# Fitting a nanobody to a response regulator receiver domain

A methionine sits in a loop of the target, at the end of a mostly hydrophobic stretch interrupted by an aspartate. This loop and a helix bearing both acidic and nonpolar side chains form the binding site on a bacterial response regulator receiver domain-containing protein.

Target sequence: MTQLKRILHIDDDDDIREIVGIALRDVGGFELAQGSAGKDAAGIARDFRPDLVILDMMMPHMDGRATLEALRAEPGLEDVPAIFMTAKTGGEIDGVAADSGAIAVITKPFDVMTLCDEVQDAWSRCGEARRAG

Starting nanobody, numbered sequentially rather than by an antibody scheme: QVQLQESGGGLVQPGGSLRLSCAASGDISRFLLSGWYRQSPGKQRELVATILRSGTENHVYSVKGRFTISRENAKNAWYLQMNSLKPEDTGVYYCHALRSRREQSWGQGTQVTVSS

Computed backbone of the complex, before any changes:
Amino acid sequence: MTQLKRILHIDDDDDIREIVGIALRDVGGFELAQGSAGKDAAGIARDFRPDLVILDMMMPHMDGRATLEALRAEPGLEDVPAIFMTAKTGGEIDGVAADSGAIAVITKPFDVMTLCDEVQDAWSRCGEARRAG
Amino acid sequence: QVQLQESGGGLVQPGGSLRLSCAASGDISRFLLSGWYRQSPGKQRELVATILRSGTENHVYSVKGRFTISRENAKNAWYLQMNSLKPEDTGVYYCHALRSRREQSWGQGTQVTVSS
Repeated sequence: MTQLKRILHIDDDDDIREIVGIALRDVGGFELAQGSAGKDAAGIARDFRPDLVILDMMMPHMDGRATLEALRAEPGLEDVPAIFMTAKTGGEIDGVAADSGAIAVITKPFDVMTLCDEVQDAWSRCGEARRAG
Repeated sequence: QVQLQESGGGLVQPGGSLRLSCAASGDISRFLLSGWYRQSPGKQRELVATILRSGTENHVYSVKGRFTISRENAKNAWYLQMNSLKPEDTGVYYCHALRSRREQSWGQGTQVTVSS
């Protein structure tokens, strides 16, 4: 894996999308595309070609897991790394990444100034694992 | 280079209130975000609250409902109203701003002590 550049973020919460925009585009310097619903994700990804997707776990009609499944059905995105965001805390998040195939889970609320570091760290760990395997 | 100065810290009993102020040396109307962090004894500095240029607020879970962030562009200042204070809220509070892409500023900190 090379440099993380393009991130797709899907979350139905307007405020969360605004905060993530500051955190990843302005603080982190990433290219960022955003959508408000899981049903729109595949269409956006087709044109944007993300290196990484960040998905809200709980969205109306099409949750984060279903959204990831739809994204990975797109040609060229079969193995796209994913991070889930959730408001859940404690032990319930321990199994989420393992069950869903995501590389990390981020709890809300998050620190707008350090989110980019969390995302970069998850990306780097994924790249190291692929190189070793 | 924007300079930030906190005021309003002090000693207060549990259940009491304090209002912190952050004064900026320049125009804050275009800041991407303004906020407050705190550092409790023996812990790392953590986010307390932010307010974006749009007015969107983000508070950490432990202070939601008790603290309110606000901003007065005309005074180049923002505030943290702290109600129902608990001993766990004790720490040094820092104001923070992201003026533009990758240009951030921090205050020197003000002590808040909540003593039972």

Every structure and outcome here is computed, and none is measured.

At the start, the binder's CDR2 lies against target helix residues Asp15, Glu18, Ile19 and Ile22. CDR1 and CDR3 reach target Asp26 and the loop's Val112 and Met113, while the framework meets target Asp111. Each mutant is made from the best design so far, called the parent. Mutations are always in the binder, as are residues not identified as the target's.

## 1. S54Y+T56N

Is predicted binding stronger or weaker with S54Y+T56N? Much weaker. In the parent's CDR2, Ser54 and Thr56 both hydrogen-bond to target Glu18, and Thr56 also touches target Asp15 and Ile19. The mutant cannot be placed reliably, so disruption of these small hydroxyl donors is only a possible cause.

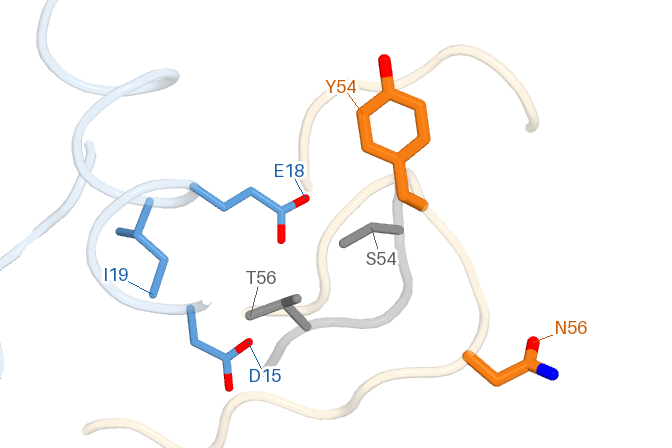
S54Y+T56N is overlaid on the parent's pose by target Asp15, Glu18 and Ile19, with old side chains gray, new ones orange and target residues blue. Here and below, any dashes link polar atoms that lie close in one sampled model; some don't hold up in repeat predictions, and the text doesn't count them.

## 2. L32R+L98V

Which is predicted to bind more tightly, L32R+L98V or the parent? The parent, by far. Its Leu32 in CDR1 rests against target Asp26, and Leu98 in CDR3 against target Met113. Arginine could in principle pair with the aspartate, but no dependable pose emerges, and neither mutation can be blamed alone.

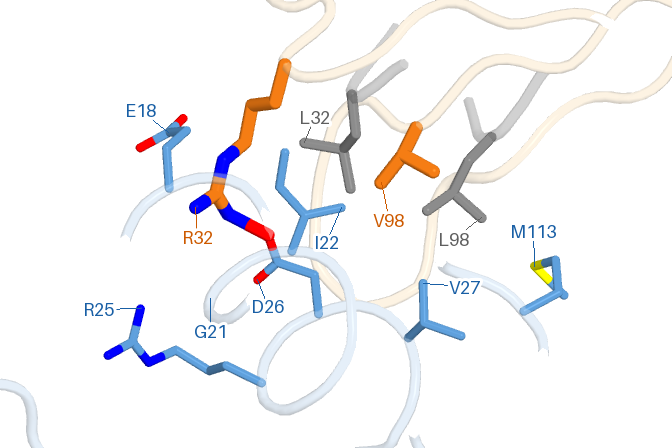
L32R+L98V is shown with target Ile22, Arg25, Asp26 and Met113.

## 3. L32I+L52R

Is L32I+L52R a good or bad idea for binding? Bad; predicted binding drops sharply. Leu32 originally meets target Asp26, while Leu52 in CDR2 covers target Glu18, Ile19 and Ile22. A long, charged arginine may fit poorly over those isoleucines, though the mutant's placement is too uncertain to tell.

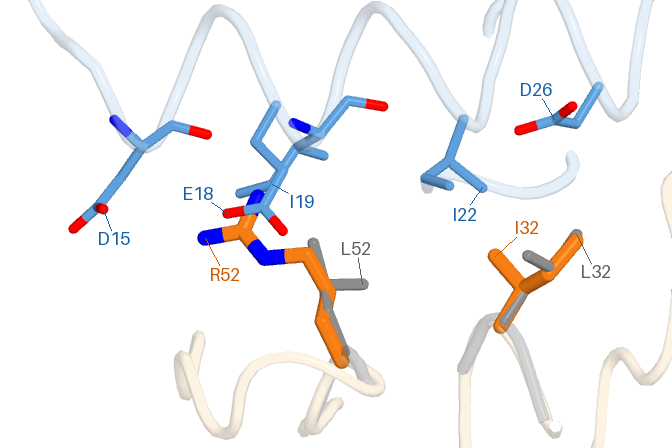
L32I+L52R is overlaid on the parent's pose near target Glu18, Ile19, Ile22 and Asp26.

## 4. L98M+R101L

Does L98M+R101L strengthen or weaken modelled binding? It weakens it greatly. These CDR3 mutations replace the leucine against target Met113 and the arginine against target Asp26. Losing a positive charge beside an acid may matter, but there is no trustworthy pose to show it.

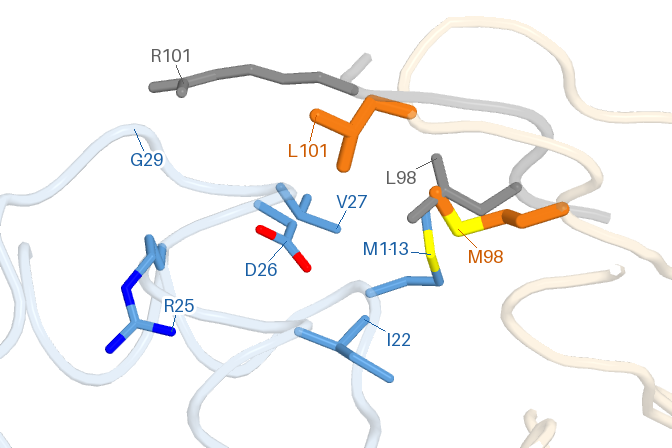
L98M+R101L appears beside target Asp26, Val27 and Met113.

## 5. L52T+H59M

Between L52T+H59M and the parent, which has the higher predicted affinity? The mutant, which becomes the parent. Thr52 gives up leucine's contact with target Ile19, but stays against target Glu18 and Ile22 and adds a hydrogen bond to the glutamate. Its hydroxyl and methyl seem suited to this mixed surface. Position 59, also in CDR2, only grazes target Pro109 before and after, although its contribution cannot be excluded.

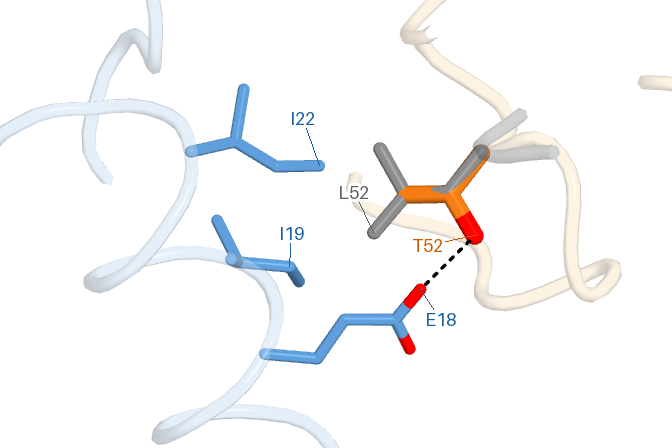
L52T is shown with target Glu18, Ile19 and Ile22.

## 6. T56V+N58M

Good move or bad: T56V+N58M? Good; predicted affinity rises, and both mutations are kept. Val56 trades the hydrogen bond to target Glu18 for packing and still touches target Asp15 and Ile19. In CDR2, Met58 loses asparagine's bond to the target's Phe110 backbone but spreads across target Ile19, Pro109, Phe110 and Val112. Broader nonpolar contact plausibly outweighs the lost bonds.

Elsewhere, Leu33 reaches target Ile22 and Arg102 bonds to the target's Val27 backbone, while Thr52 loses its packing against target Glu18, and Tyr61 against target Lys108.

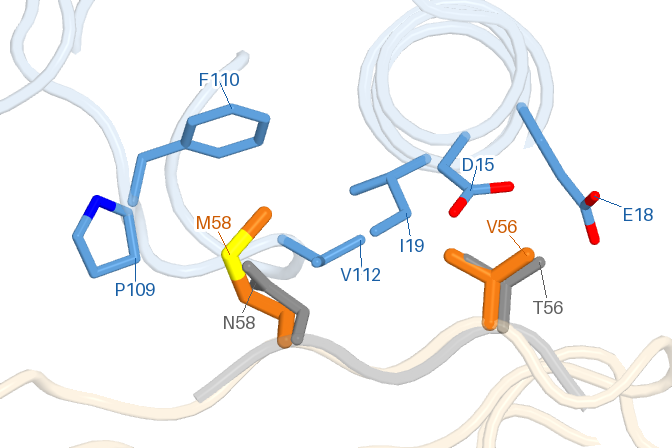
T56V+N58M is shown among target Asp15, Glu18, Ile19, Pro109, Phe110 and Val112.

## 7. T52S+L98D

Is T52S+L98D expected to bind more strongly or more weakly? Far more weakly. Ser52 keeps the bond to target Glu18 but, lacking a methyl, leaves target Ile22. Asp98 touches target Val27 instead of Met113, which Tyr37 and Trp106 now meet, and Arg102 loses its bond to the target backbone. Placing a carboxylate in nonpolar surroundings is probably costly.

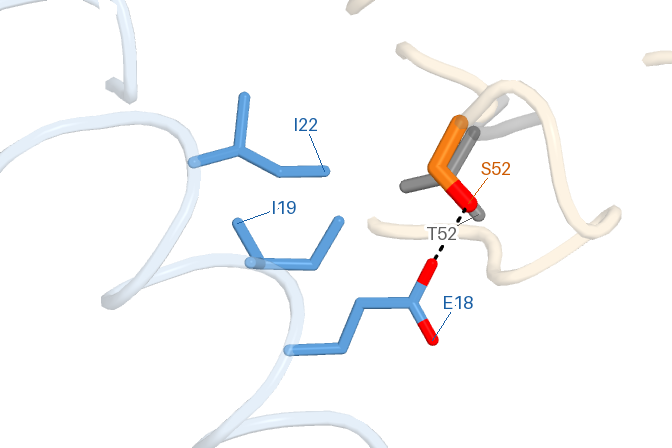
T52S appears with target Glu18, Ile19 and Ile22.

## 8. T50Q+V56L

Which binds better in the prediction, T50Q+V56L or the parent? The parent, by a wide margin. Thr50 in CDR2 hardly reaches target Val112, whereas Gln50 lies against it and hydrogen-bonds to its backbone and to target Asp111. However, Leu56 loses target Glu18, Leu33 loses target Ile22, and Met58 loses target Phe110. The larger side chains may disturb the surrounding fit despite the added bonds.

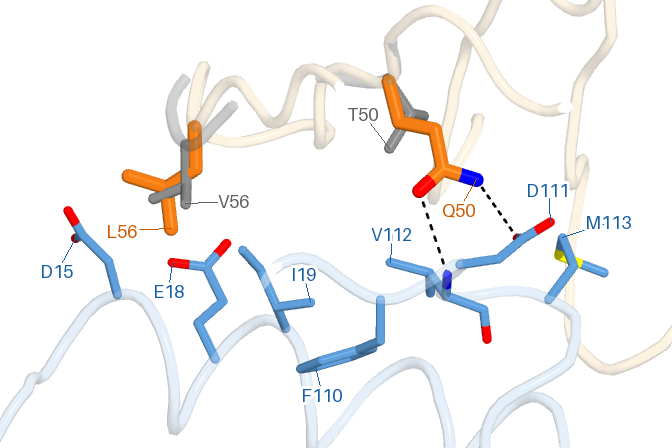
T50Q+V56L is drawn with target Glu18, Ile19, Asp111 and Val112.

## 9. L33Y+R101L

Does L33Y+R101L help or hurt? It hurts; computed binding falls steeply. Tyr33 in CDR1 keeps target Val112 but loses target Ile22, and Met58 slips off that valine. Leu101 touches target Asp26 as arginine does, without the complementary charge. Either that missing charge or a hydroxyl in a hydrophobic patch could be responsible.

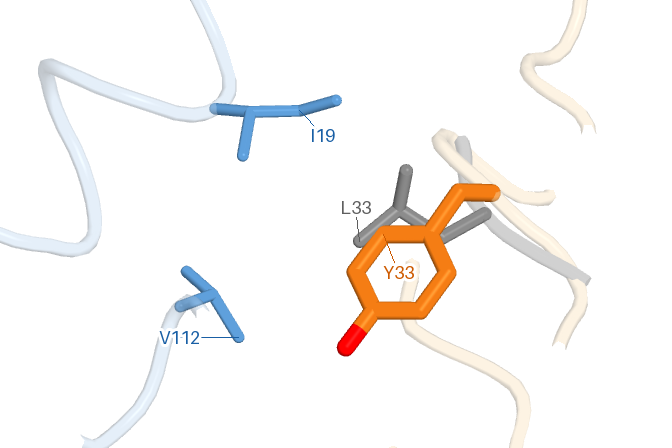
L33Y is shown near target Ile19 and Val112, with the parent overlaid on the mutant's pose.

## 10. L33F+R101F

Stronger or weaker: what is predicted for L33F+R101F? Stronger, and this mutant is the new parent. Phe33 retains target Ile22 and Val112 and adds target Ile19 and Met113, apparently filling the nonpolar space between helix and loop. Phe101 keeps target Asp26 and gains target Gly29. Leu32, Thr50 and Leu98 also settle against target Ile22, Val112 and Val27, respectively. The two mutations' shares of the gain are unknown.

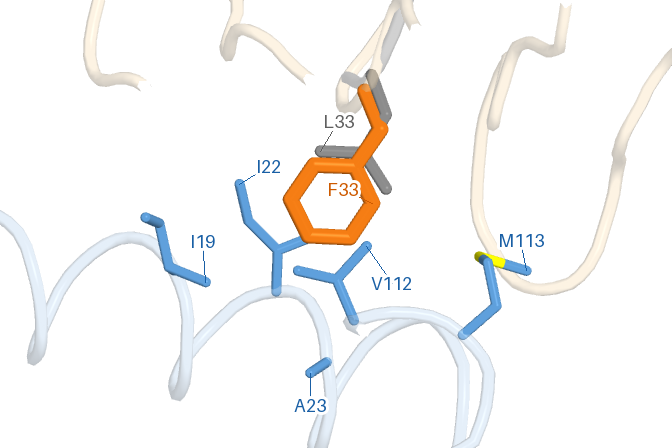
L33F is shown among target Ile19, Ile22, Ala23, Val112 and Met113.

## 11. L98R+R102N

Is L98R+R102N or the parent expected to hold the target more tightly? The parent, by a long way. Its Leu98 contacts target Val27 and Met113, while Arg102 in CDR3 hydrogen-bonds to the backbone of target Asp26, Val27 and Gly28. The mutant has no reliable pose; burying a charge at 98 and shortening 102 are both plausible causes.

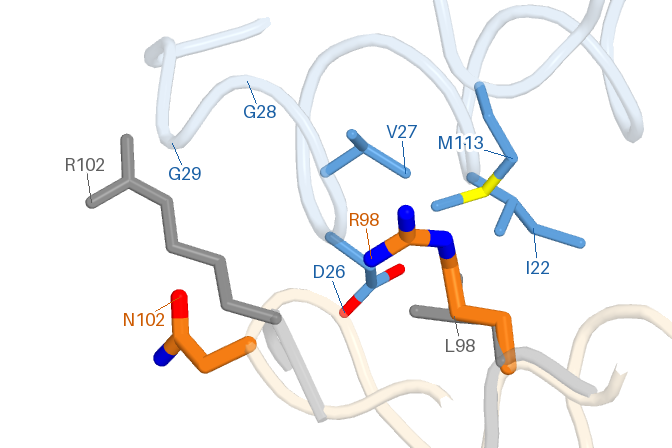
L98R+R102N is overlaid on the parent's pose by target Asp26, Val27, Gly28 and Met113.

## 12. F33Y+S54F

How about F33Y+S54F, good idea or bad? Bad; predicted affinity drops heavily. Of phenylalanine's partners, Tyr33 keeps only target Val112, again suggesting that its hydroxyl is unwelcome. Phe54 leans on target Glu18 but cannot supply serine's hydrogen bond. Leu32, Thr50 and Leu98 also lose contacts.

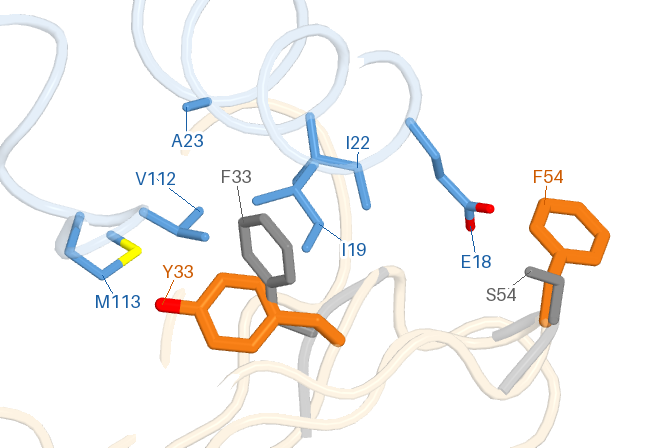
F33Y+S54F appears with target Glu18, Ile19, Ile22, Val112 and Met113.

## 13. T52L+M58Q

Does T52L+M58Q make computed binding stronger or weaker? Much weaker. Leu52 regains target Ile19 but forfeits the bond to target Glu18. Gln58 bonds to the target's Phe110 backbone but lacks methionine's packing against target Phe110 and Val112. Phe33 also loses both target isoleucines, suggesting a looser hydrophobic center.

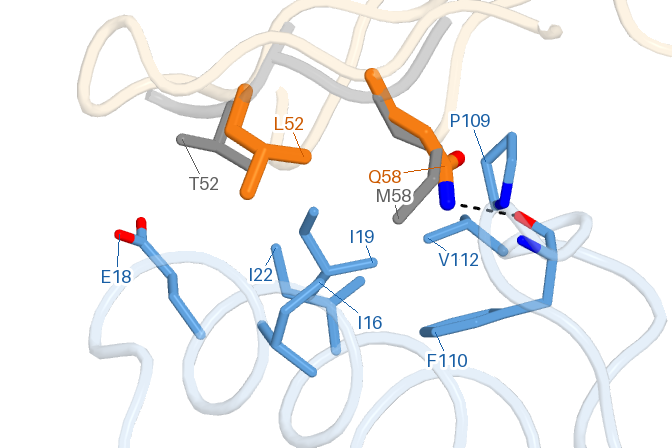
T52L+M58Q is drawn with target Glu18, Ile19, Ile22, Phe110 and Val112.

## 14. M58Q+F101D

Which has the tighter modelled binding, M58Q+F101D or the parent? The parent, by far. Gln58 again exchanges nonpolar contact for a backbone bond. Asp101 leaves target Asp26 and Gly29 and finds no lasting partner, perhaps because the aspartates repel. A new salt bridge from Arg102 to target Asp26 evidently does not compensate.

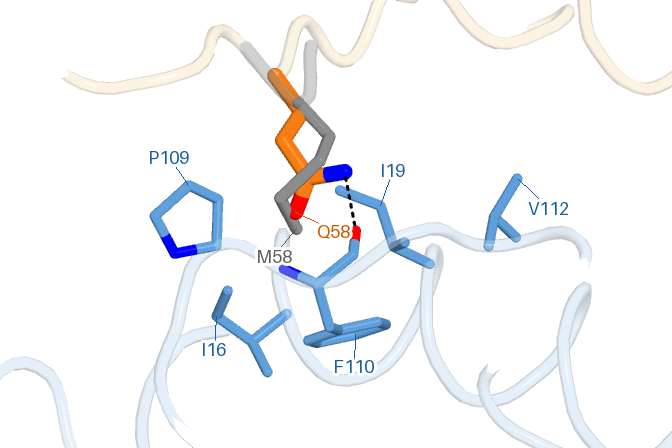
M58Q is shown beside target Ile19, Pro109, Phe110 and Val112.

## 15. F33L+R102K

Is F33L+R102K good or bad for binding? Bad; predicted affinity declines. Leu33 holds target Ile22 and Val112 but misses target Ile19 and Met113. Lys102 keeps the backbone-to-backbone bond with target Asp26 but loses those to target Val27 and Gly28, which may need arginine's broader array of donors.

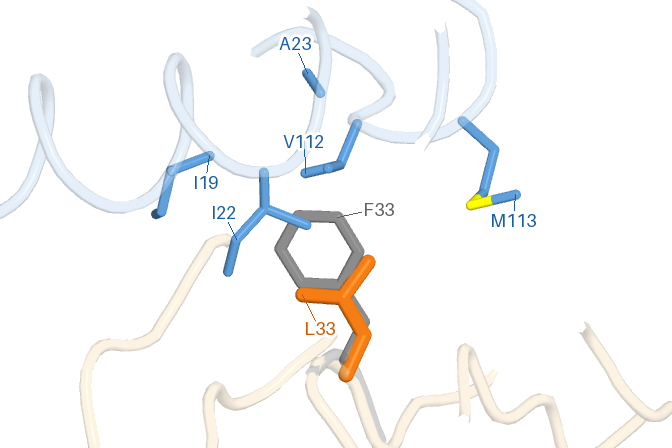
F33L appears among target Ile19, Ile22, Val112 and Met113.

## 16. S54N+R102G

With S54N+R102G, is expected binding stronger or weaker? Weaker. Asn54 still hydrogen-bonds to target Glu18 and also rests against it. Gly102 merely brushes target Asp26, and neighboring Phe101 loses target Asp26 and Gly29. The contacts point toward a loosened CDR3, although neither mutation is tested alone.

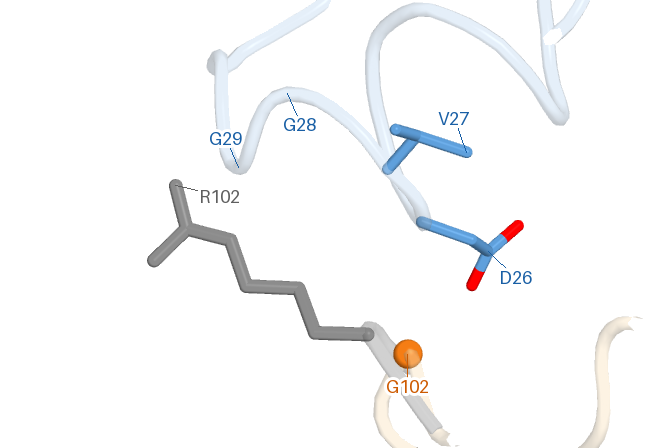
R102G is shown with target Asp26, Val27, Gly28 and Gly29.

## What does this target want from a binder?

The best design is mutant 10, which carries L33F+L52T+T56V+N58M+H59M+R101F. Its interface is confidently modelled, and its predicted binding is far better than the starting nanobody's.

Its sequence: QVQLQESGGGLVQPGGSLRLSCAASGDISRFLFSGWYRQSPGKQRELVATITRSGVEMMVYSVKGRFTISRENAKNAWYLQMNSLKPEDTGVYYCHALRSFREQSWGQGTQVTVSS

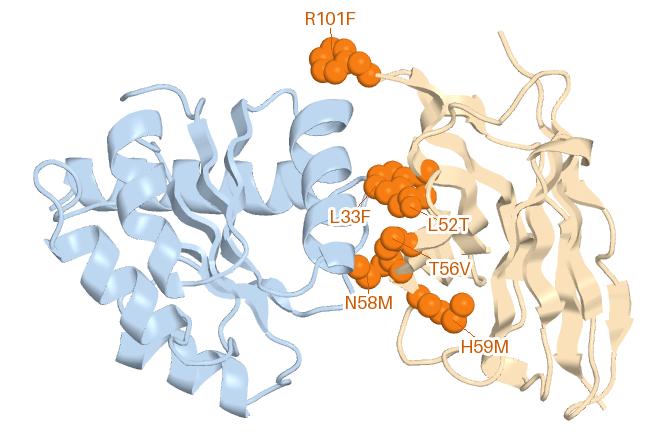
The whole complex shows the target in pale blue and the binder in pale orange, with side chains that differ from the start as orange spheres.

Because the mutations come in pairs, preferences at single positions are inferences. The predictions favor a hydrophobic center joining the target's helix and loop: Phe33 and Met58 around target Ile19 and Val112, flanked by Leu32, a compact Val56, and Leu98 against target Val27 and Met113.

At the edges, they favor small hydroxyl groups at 52 and 54 for target Glu18, phenylalanine at 101, and arginine at 102 to bond with the backbone at the end of the target helix. Framework Tyr37 and Leu47 meet target Asp111, but no alternatives are tried there.

The predictions discourage tyrosine at 33, charge at 98, glutamine at 58, an acid at 101, and extra bulk around 50 to 56. On this surface, they tend to disfavor a new hydrogen bond that costs packing in the hydrophobic center.